Target, a protein-tyrosine phosphatase from Albugo: MDTIQRISPAALANSLRPLLEKQLSNAHTNGREDCLYSDLSVIDVREDDYDENGHIRSAINLPSGDYFQDDEQVNELVQHYKNKKMVVFHCTFSQVRGPFCAQRFASRMDVMLQEQEARPEVRVLAGGFKSFQAVQTVLSIFLNPLPFVAYTIV
Starting binder, a 69-residue minibinder: SSSERERAEYREMLNIMDEIEELVYGNDVSEELKERTLRRLSNLLRHRKSAEEARRLLEEVRREVEREQ

Co-folded model of the target and the binder:
Amino acid sequence: MDTIQRISPAALANSLRPLLEKQLSNAHTNGREDCLYSDLSVIDVREDDYDENGHIRSAINLPSGDYFQDDEQVNELVQHYKNKKMVVFHCTFSQVRGPFCAQRFASRMDVMLQEQEARPEVRVLAGGFKSFQAVQTVLSIFLNPLPFVAYTIV
Amino acid sequence: SSSERERAEYREMLNIMDEIEELVYGNDVSEELKERTLRRLSNLLRHRKSAEEARRLLEEVRREVEREQ
């Protein structure tokens, strides 16, 4: 009810796998198009760490301090993402900023989408980027190595 | 200038929160400390506390983490 459900790193990676495989197999597709047309959006609410410490590939960086501070800001996000099947929020550890932003988004979604039957499922990535990065390392070593994490190159 | 100063203050508060999170959730500390820290950090964010308030919390958390080491 007031608690946003969590998604595990492994489950998120499995959900992202088809999108990432399509991107890698289609040299003509740019990353922007894949984000716009996927049913799943991953929103990373970290400030500087998205660029400095790496990020989940295809994740959109919406720093919590810039995008989740008042209802008008969050209303614009709800309008943008209203037709997604799932929106996943996270920060470094998903303890404070990730859940805060997810809750604000869900609250505004309840207000703005009262007449829309299909609404995004809202999730928080359990353990945040740190847990996902750790799972990605294990998956890359022992399973099918896919580049779920990207680092910004100078 | 006033708006830019307010953004800088808030960004500093958020950066201090990151420091507190790393100190607690990035280390092997008690569940009690993790839960207490969660409540304190949530309070900082929900009530938009100052960077000075966050810095005081950081010092308190440092001592609490040290006591568990």

The binder lays two helices over a pocket-like site on the target. One side of the site is the loop C91 to R97, the signature loop of this phosphatase family, with F100 and R104 on the helix that follows. The other side is formed by E47 and D48, the short helix S64 to D66, and F68 and Q69. Nothing here has been assayed; the structures and every effect on binding are model predictions.

In the starting design, helix 1 of the binder does most of the work. Y10 packs on the target's G65 and Q69 and hydrogen-bonds to Q69, R11 pairs with D48, and L14 rests on E47. Further along, M17 meets V96, D18 pairs with R97 but also sits near the like-charged D49, and E21, E22 and Y25 lie against F93, with Y25 also reaching Q95. Helix 2 adds L38 on Q95, L41 on V96, and L45 on R97 and F100. Just past it, R48 hydrogen-bonds to Q69.

The first design carries L14→H/L38→V. L14 is a greasy side chain packed on the acidic E47, and L38 packs on Q95. Binding of the binder after this double replacement is predicted to be better than that of the starting design, so both changes are kept. H14 now packs on E47, S64 and G65 and hydrogen-bonds to S64, while V38 shifts to V96. R11 loses its salt bridge with D48 but packs on G65, and R7 gains contact with Q69. A polar ring probably suits the polar surface around S64 better than leucine does, though the two changes are not separated.

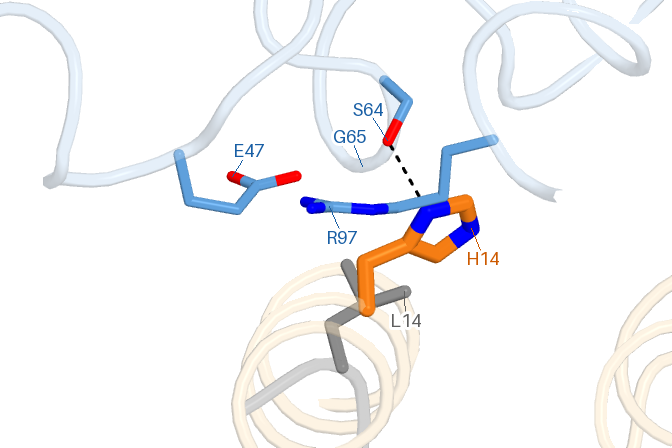
Close-up of L14→H, with the old side chain in gray, the new one in orange and the target's E47, S64, G65 and R97 in blue. Dashes in these pictures mark polar contacts in a single prediction; the text goes by what most predictions agree on, which may be fewer bonds.

Next comes M17→F/E21→K. M17 only grazes V96 and R97, whereas E21 now forms a salt bridge with R97. Binding affinity following the pair is predicted to turn out much lower, and the best design so far stands. The model finds no reliable placement for this variant, so there are no new contacts to read. Lysine puts a positive charge where a negative one met R97, a likely source of repulsion, but the share owed to F17 is unknown.

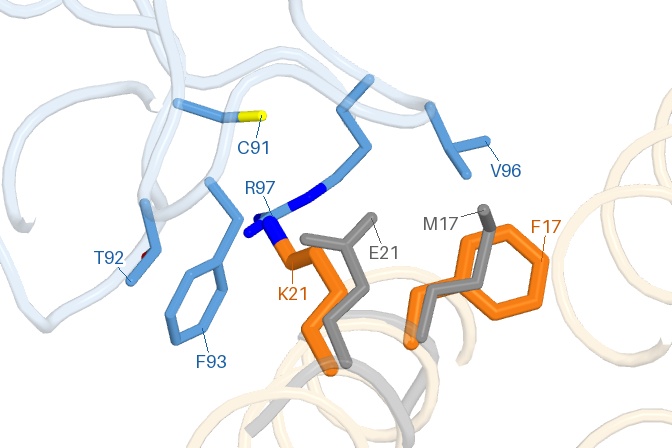
Close-up of M17→F and E21→K laid onto the earlier design's pose, with the target's C91, T92, F93, V96 and R97.

The following design pairs E21→K with V38→K. E21 again holds the salt bridge with R97, and V38 packs on V96. With the best design so far as the baseline, this pair is predicted to lower affinity for the target by a wide margin, and neither change is kept. The binding pose is again uncertain. Two added positive charges near R97, one of them replacing a greasy contact with V96, plausibly work against binding, but the design cannot apportion the loss.

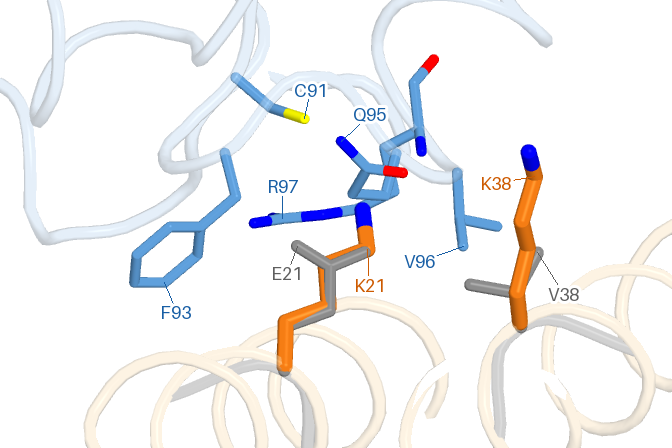
Close-up of E21→K and V38→K laid onto the earlier design's pose, with the target's C91, F93, Q95, V96 and R97.

L45→H is a single replacement on helix 2, where L45 packs on F100. Binding to the target under this change is predicted to be severely impaired, and L45 stays. Yet H45 touches more of the target than leucine did, packing on V96, R97 and F100, and H14 gains contact with R97. Meanwhile R7 and Y10 lose their contacts with Q69. The likely reason is that a polar ring makes a poorer partner for F100 than a greasy side chain; a longer list of contacts does not make up for it.

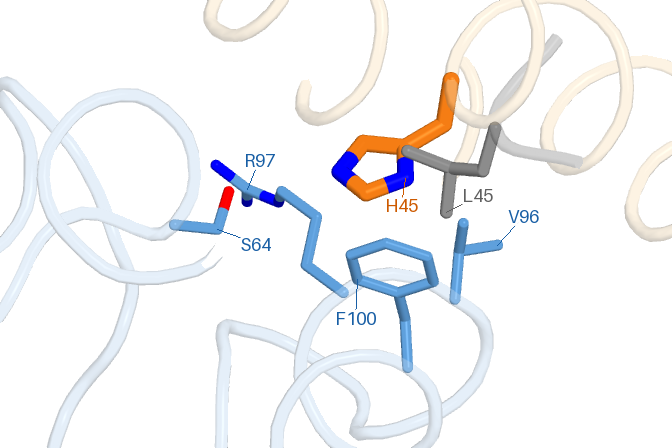
Close-up of L45→H, with the target's S64, V96, R97 and F100.

Y10→E/D18→E/E21→I changes three positions on helix 1. Y10 packs on G65 and Q69, D18 pairs with R97 while sitting near D49, and E21 pairs with R97. This triple replacement on the target: a probable impairment, and a large one by the model's estimate, so the best design so far is unchanged. No dependable pose emerges. The design gives up an aromatic contact at Y10 and a negative charge at E21, either of which could hurt; D18→E keeps its charge, and its own effect cannot be told.

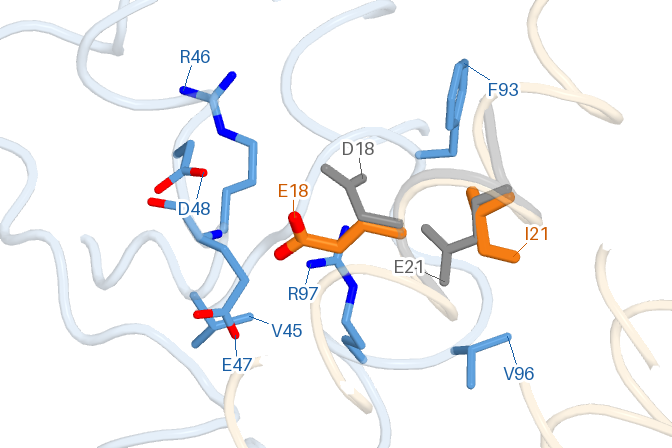
Close-up of D18→E and E21→I laid onto the earlier design's pose, with the target's V45, R46, E47, D48, F93, V96 and R97.

H14→F tests the new histidine on its own. H14 packs on E47, S64 and G65 and hydrogen-bonds to S64. For this variant, the interface with the target is predicted to bind far worse, and H14 stays. F14 still packs on E47, S64 and G65 and adds Q69 and R97, but the hydrogen bond to S64 is gone, as are R7's contacts with Q69 and Y10's packing on G65. Phenylalanine is bigger than histidine and cannot hydrogen-bond through its side chain, which probably explains the loss.

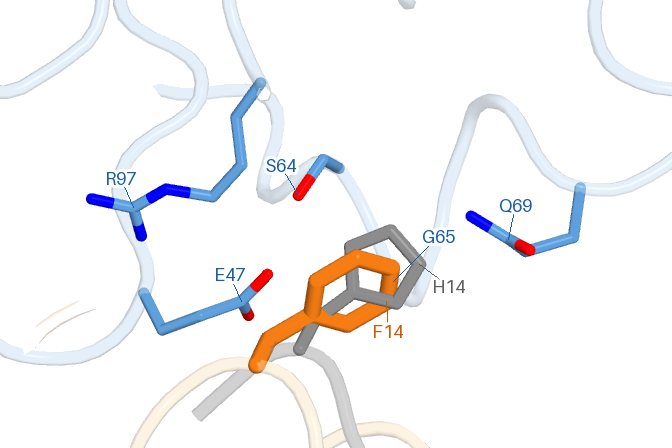
Close-up of H14→F, with the target's E47, S64, G65, Q69 and R97.

N15→R/L45→V touches both helices: N15 packs on E47, and L45 on F100. Binding of the binder after these replacements is predicted to be better than that of the best design so far, and both are carried forward. R15 forms a salt bridge with D48, and V45 keeps the packing on F100 with a smaller greasy side chain. Opposite charges at R15 and D48 offer a plausible reason, but the contribution of V45 is not isolated.

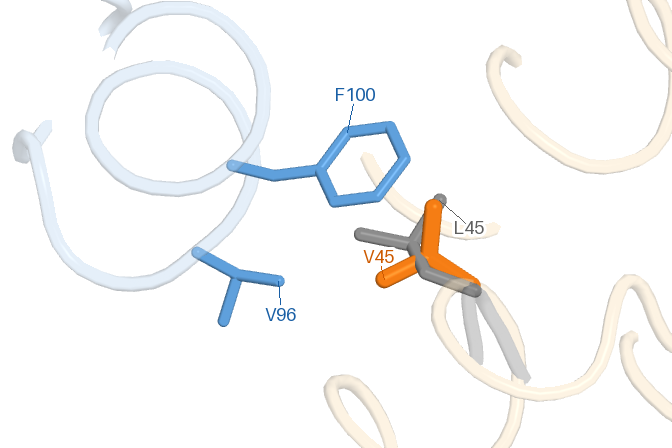
Close-up of L45→V, with the target's V96 and F100.

Y25→F removes a single hydroxyl group. Y25 packs on F93 and Q95 from helix 1. Binding affinity following the replacement is predicted to turn out higher, and F25 joins the best design so far. F25 packs on the same two residues, so the contacts themselves do not explain the gain. A less polar ring may simply be more at ease against F93.

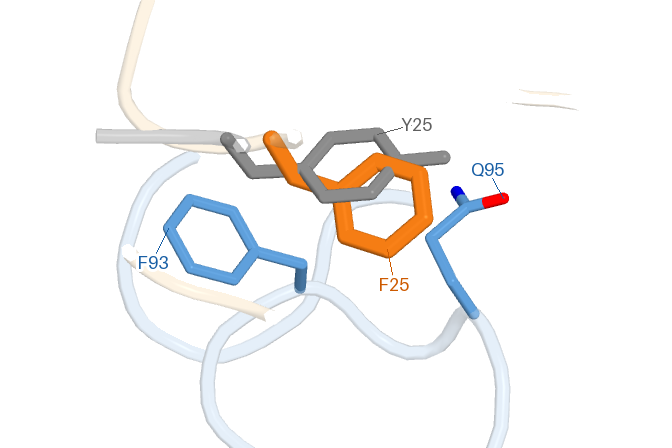
Close-up of Y25→F, with the target's F93 and Q95.

S42→N swaps one small polar side chain for a slightly larger one on helix 2, where S42 does no more than brush V96. With the best design so far as the baseline, the replacement is predicted to keep affinity for the target about level, and S42 is retained. N42 brushes V96 in the same way. A position with so little contact probably has little to gain or lose from this change.

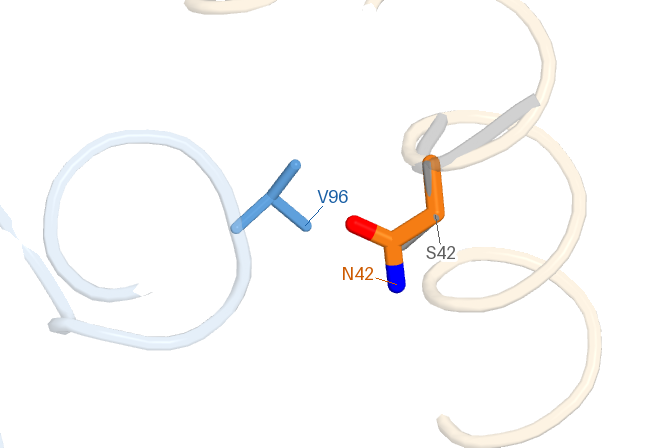
Close-up of S42→N, with the target's V96.

E21→K now appears alone. E21 forms its salt bridge with R97. Binding to the target under this replacement is predicted to be badly impaired, so E21 remains. No trustworthy pose is found, but this time nothing else has changed, and the loss belongs to position 21. Swapping a negative charge for a positive one beside R97 is the likely cause.

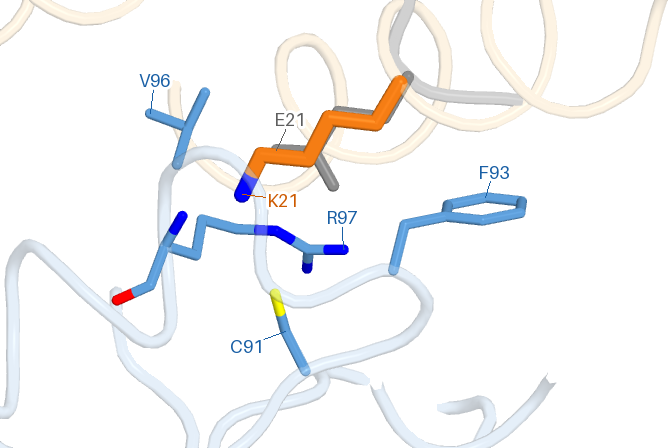
Close-up of E21→K laid onto the earlier design's pose, with the target's C91, F93, V96 and R97.

L41→K/V45→P alters two greasy positions on helix 2; L41 packs on V96, and V45 on F100. The pair on the target: a probable impairment, again large in the prediction, and neither change is kept. The model cannot place the variant with confidence. Lysine brings charge to a greasy contact, and proline tends to disrupt a helix, so either could be responsible.

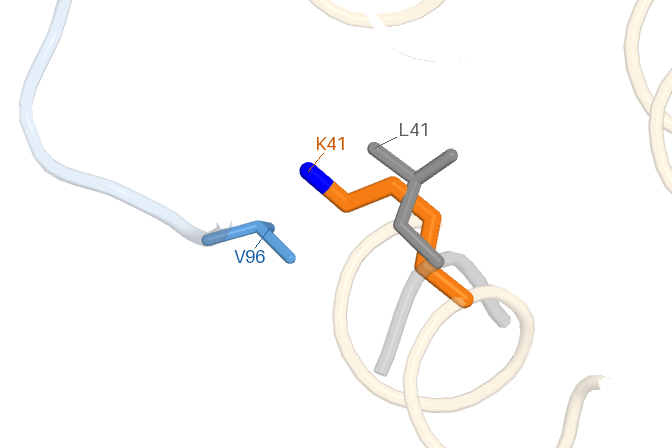
Close-up of L41→K laid onto the earlier design's pose, with the target's V96.

H14→R/F25→S comes next. H14 hydrogen-bonds to S64 and packs on S64 and G65; F25 packs on F93 and Q95. For this variant, the interface with the target is predicted to bind far worse, and both residues stay as they were. The pose is unreliable. Serine is too small and polar to replace the ring against F93, which may account for part of the loss, but the effect of R14 is not separated from it.

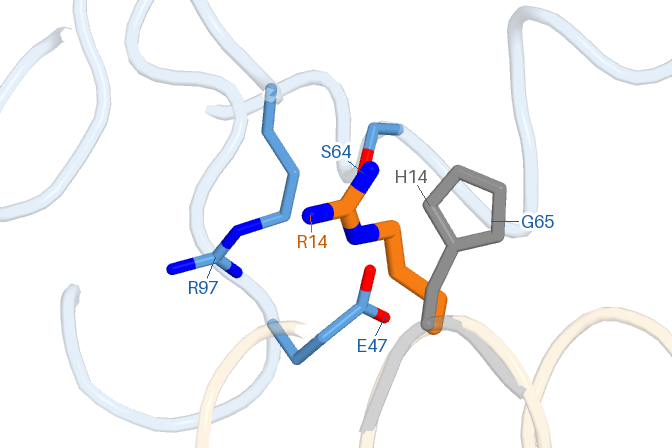
Close-up of H14→R laid onto the earlier design's pose, with the target's E47, S64, G65 and R97.

H14→Y/N43→R revisits position 14 with a ring that carries a hydroxyl group. H14 has the same contacts as before, and N43 has no steady contact with the target. Binding of the binder after the pair is predicted to be much worse than that of the best design so far, which stays in place. Y14 packs on E47, S64, G65 and R97 but makes no hydrogen bond to S64, and R7 and Y10 lose the same contacts as they did with F14. R43 still meets nothing steadily. The larger ring probably crowds the site, though R43 is not ruled out as a contributor.

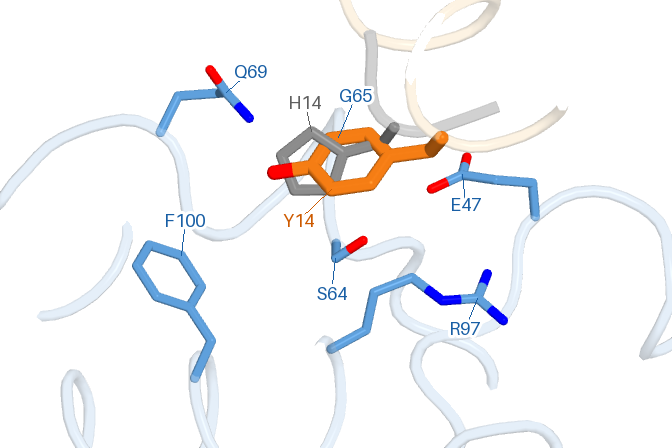
Close-up of H14→Y, with the target's E47, S64, G65, Q69, R97 and F100.

R7→A/M17→V/D18→G trims three side chains on helix 1. R7 packs on Q69 and its backbone hydrogen-bonds there, M17 packs on V96, and D18 pairs with R97 while lying near the like-charged D49. Binding affinity following the triple replacement is predicted to turn out higher, and all three changes are kept. The backbone of A7 keeps its hydrogen bond to Q69, V17 packs on V96 and R97, and G18 hardly meets R97. Y10 gains a hydrogen bond to the backbone of F68, and H14 now packs on E47 and F100 as well. Relief of the repulsion near D49 may help, but no single change can claim the gain.

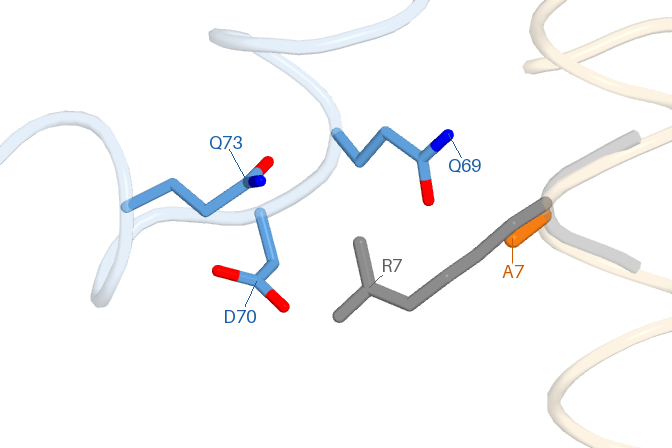
Close-up of R7→A, with the target's Q69, D70 and Q73.

E21→F/F25→L changes two neighbors on one face of helix 1. E21 now pairs with R97, hydrogen-bonds to the backbone of V96 and R97, and packs on both; F25 packs on F93 and Q95. With the best design so far as the baseline, the pair is predicted to lower affinity for the target sharply, and it is dropped. The pose is not dependable. Loss of the negative charge facing R97 is the likeliest reason, with the part played by L25 left open.

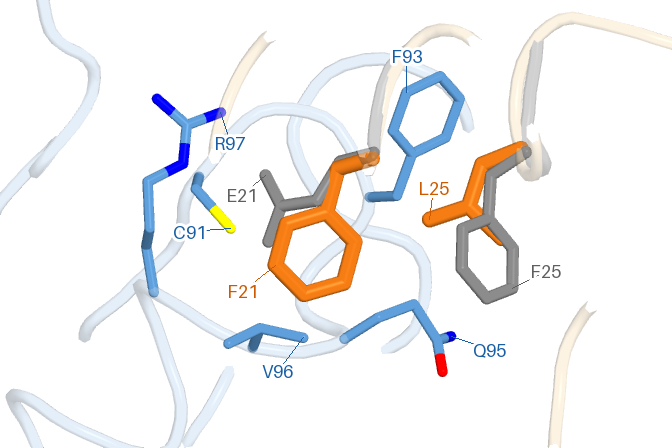
Close-up of E21→F and F25→L laid onto the earlier design's pose, with the target's C91, F93, Q95, V96 and R97.

E21→L/F25→L/L41→I replaces the same two residues and adds L41, which packs on V96. Binding to the target under this triple replacement is predicted to be strongly impaired, and the best design so far holds. Once more the model offers no firm pose. Leucine at position 21 cannot pair with R97 either, which fits the loss, while the effects of L25 and I41 remain hidden.

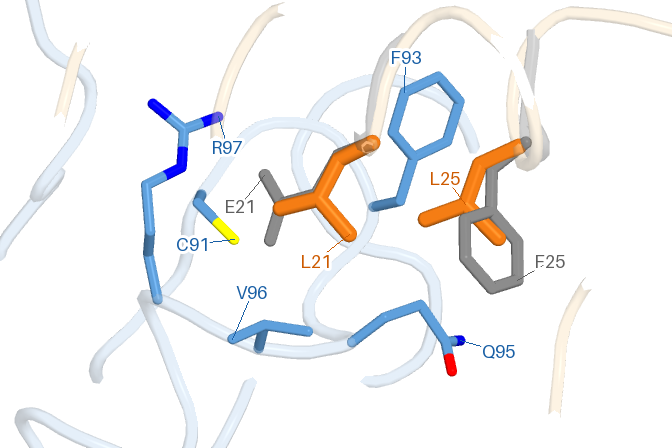
Close-up of E21→L and F25→L laid onto the earlier design's pose, with the target's C91, F93, Q95, V96 and R97.

H14→R/S42→D puts arginine at position 14 again, with a different partner. H14 packs on E47, S64, G65 and F100 and hydrogen-bonds to S64; S42 only skims V96. The pair on the target: a probable impairment, predicted to be large, so neither change is kept. R14 retains the hydrogen bond to S64 and the packing on S64, G65 and F100, but loses E47. D42 has no steady contact, and V17 loses V96 and R97. The hydrogen bond to S64 is evidently not enough by itself in the model; arginine's greater size may disturb the packing nearby, though D42 may also contribute.

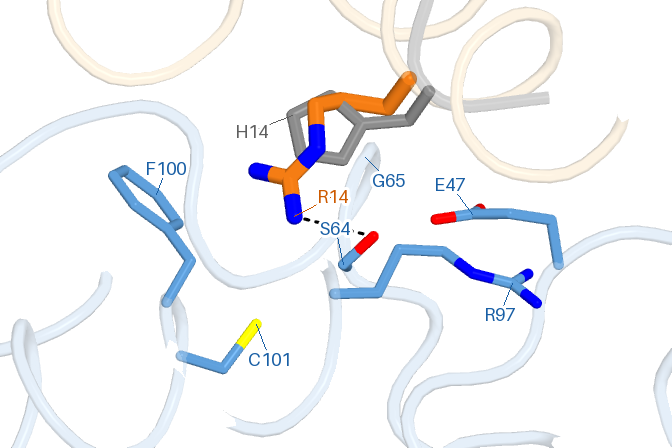
Close-up of H14→R, with the target's E47, S64, G65, R97, F100 and C101.

E21→A cuts the side chain back to a stub. E21 holds the salt bridge with R97, the hydrogen bonds to the backbone of V96 and R97, and packing on both. For this variant, the interface with the target is predicted to bind far worse, and E21 stays. No credible pose is found. Alanine adds no repulsive charge, so losing glutamate's own interactions is probably costly enough.

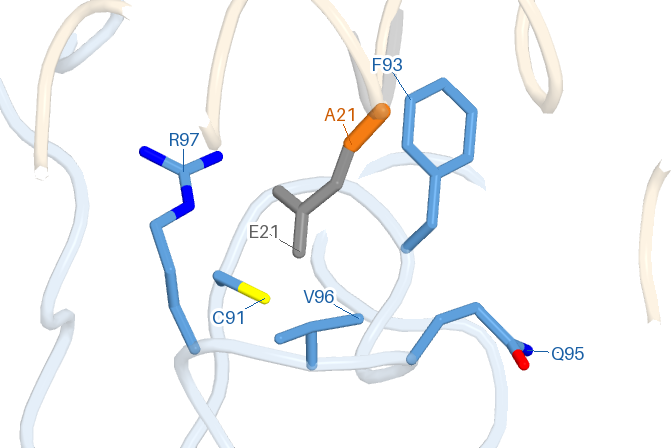
Close-up of E21→A laid onto the earlier design's pose, with the target's C91, F93, Q95, V96 and R97.

The overall best is therefore the design that took in R7→A/M17→V/D18→G, on top of L14→H/L38→V, N15→R/L45→V and Y25→F. Its predicted binding is far better than that of the starting design, and its modelled interface is confident.

Final binder: SSSEREAAEYREMHRIVGEIEELVFGNDVSEELKERTVRRLSNLVRHRKSAEEARRLLEEVRREVEREQ

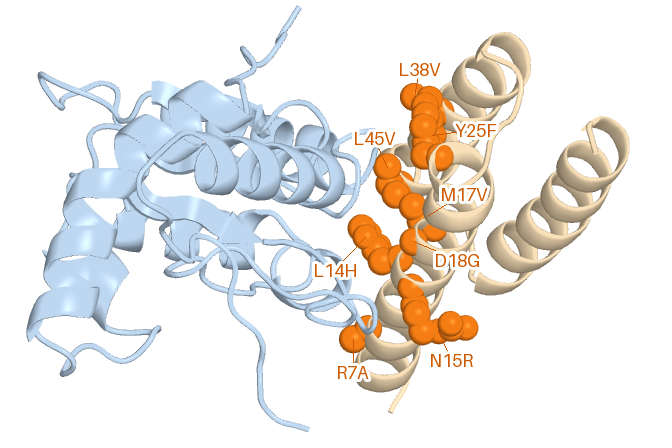
The whole final complex, with the target in pale blue, the binder in pale orange and the side chains that differ from the start as orange spheres.

What this target wants, as far as the predictions favor anything, is a negative charge at binder position 21, facing R97. Glutamate fills that role, and lysine or alanine alone is enough to undo the predicted binding; isoleucine, phenylalanine and leucine fail too, in company with other changes. Position 14 favors histidine, a mid-sized polar ring among E47, S64, G65 and F100. Phenylalanine alone does badly there, and tyrosine and arginine do badly in combinations, so bulkier side chains are best avoided even when they add contacts or keep the hydrogen bond to S64.

Position 25 favors phenylalanine over tyrosine against F93 and Q95; serine and leucine appear only in failing combinations, so the case against them is weaker. Position 45 wants a modest greasy side chain against F100: valine is accepted alongside N15→R, histidine fails alone, and proline fails beside L41→K. L41 on V96 is probably best left greasy, but neither lysine nor isoleucine was tried there alone. Y10 looks useful against G65, F68 and Q69, though its only replacement came with two others. Arginine at position 15, near the acidic D48, and small side chains at 7, 17 and 18 are favored only as parts of successful groups. Position 42 tolerates asparagine and seems to matter little.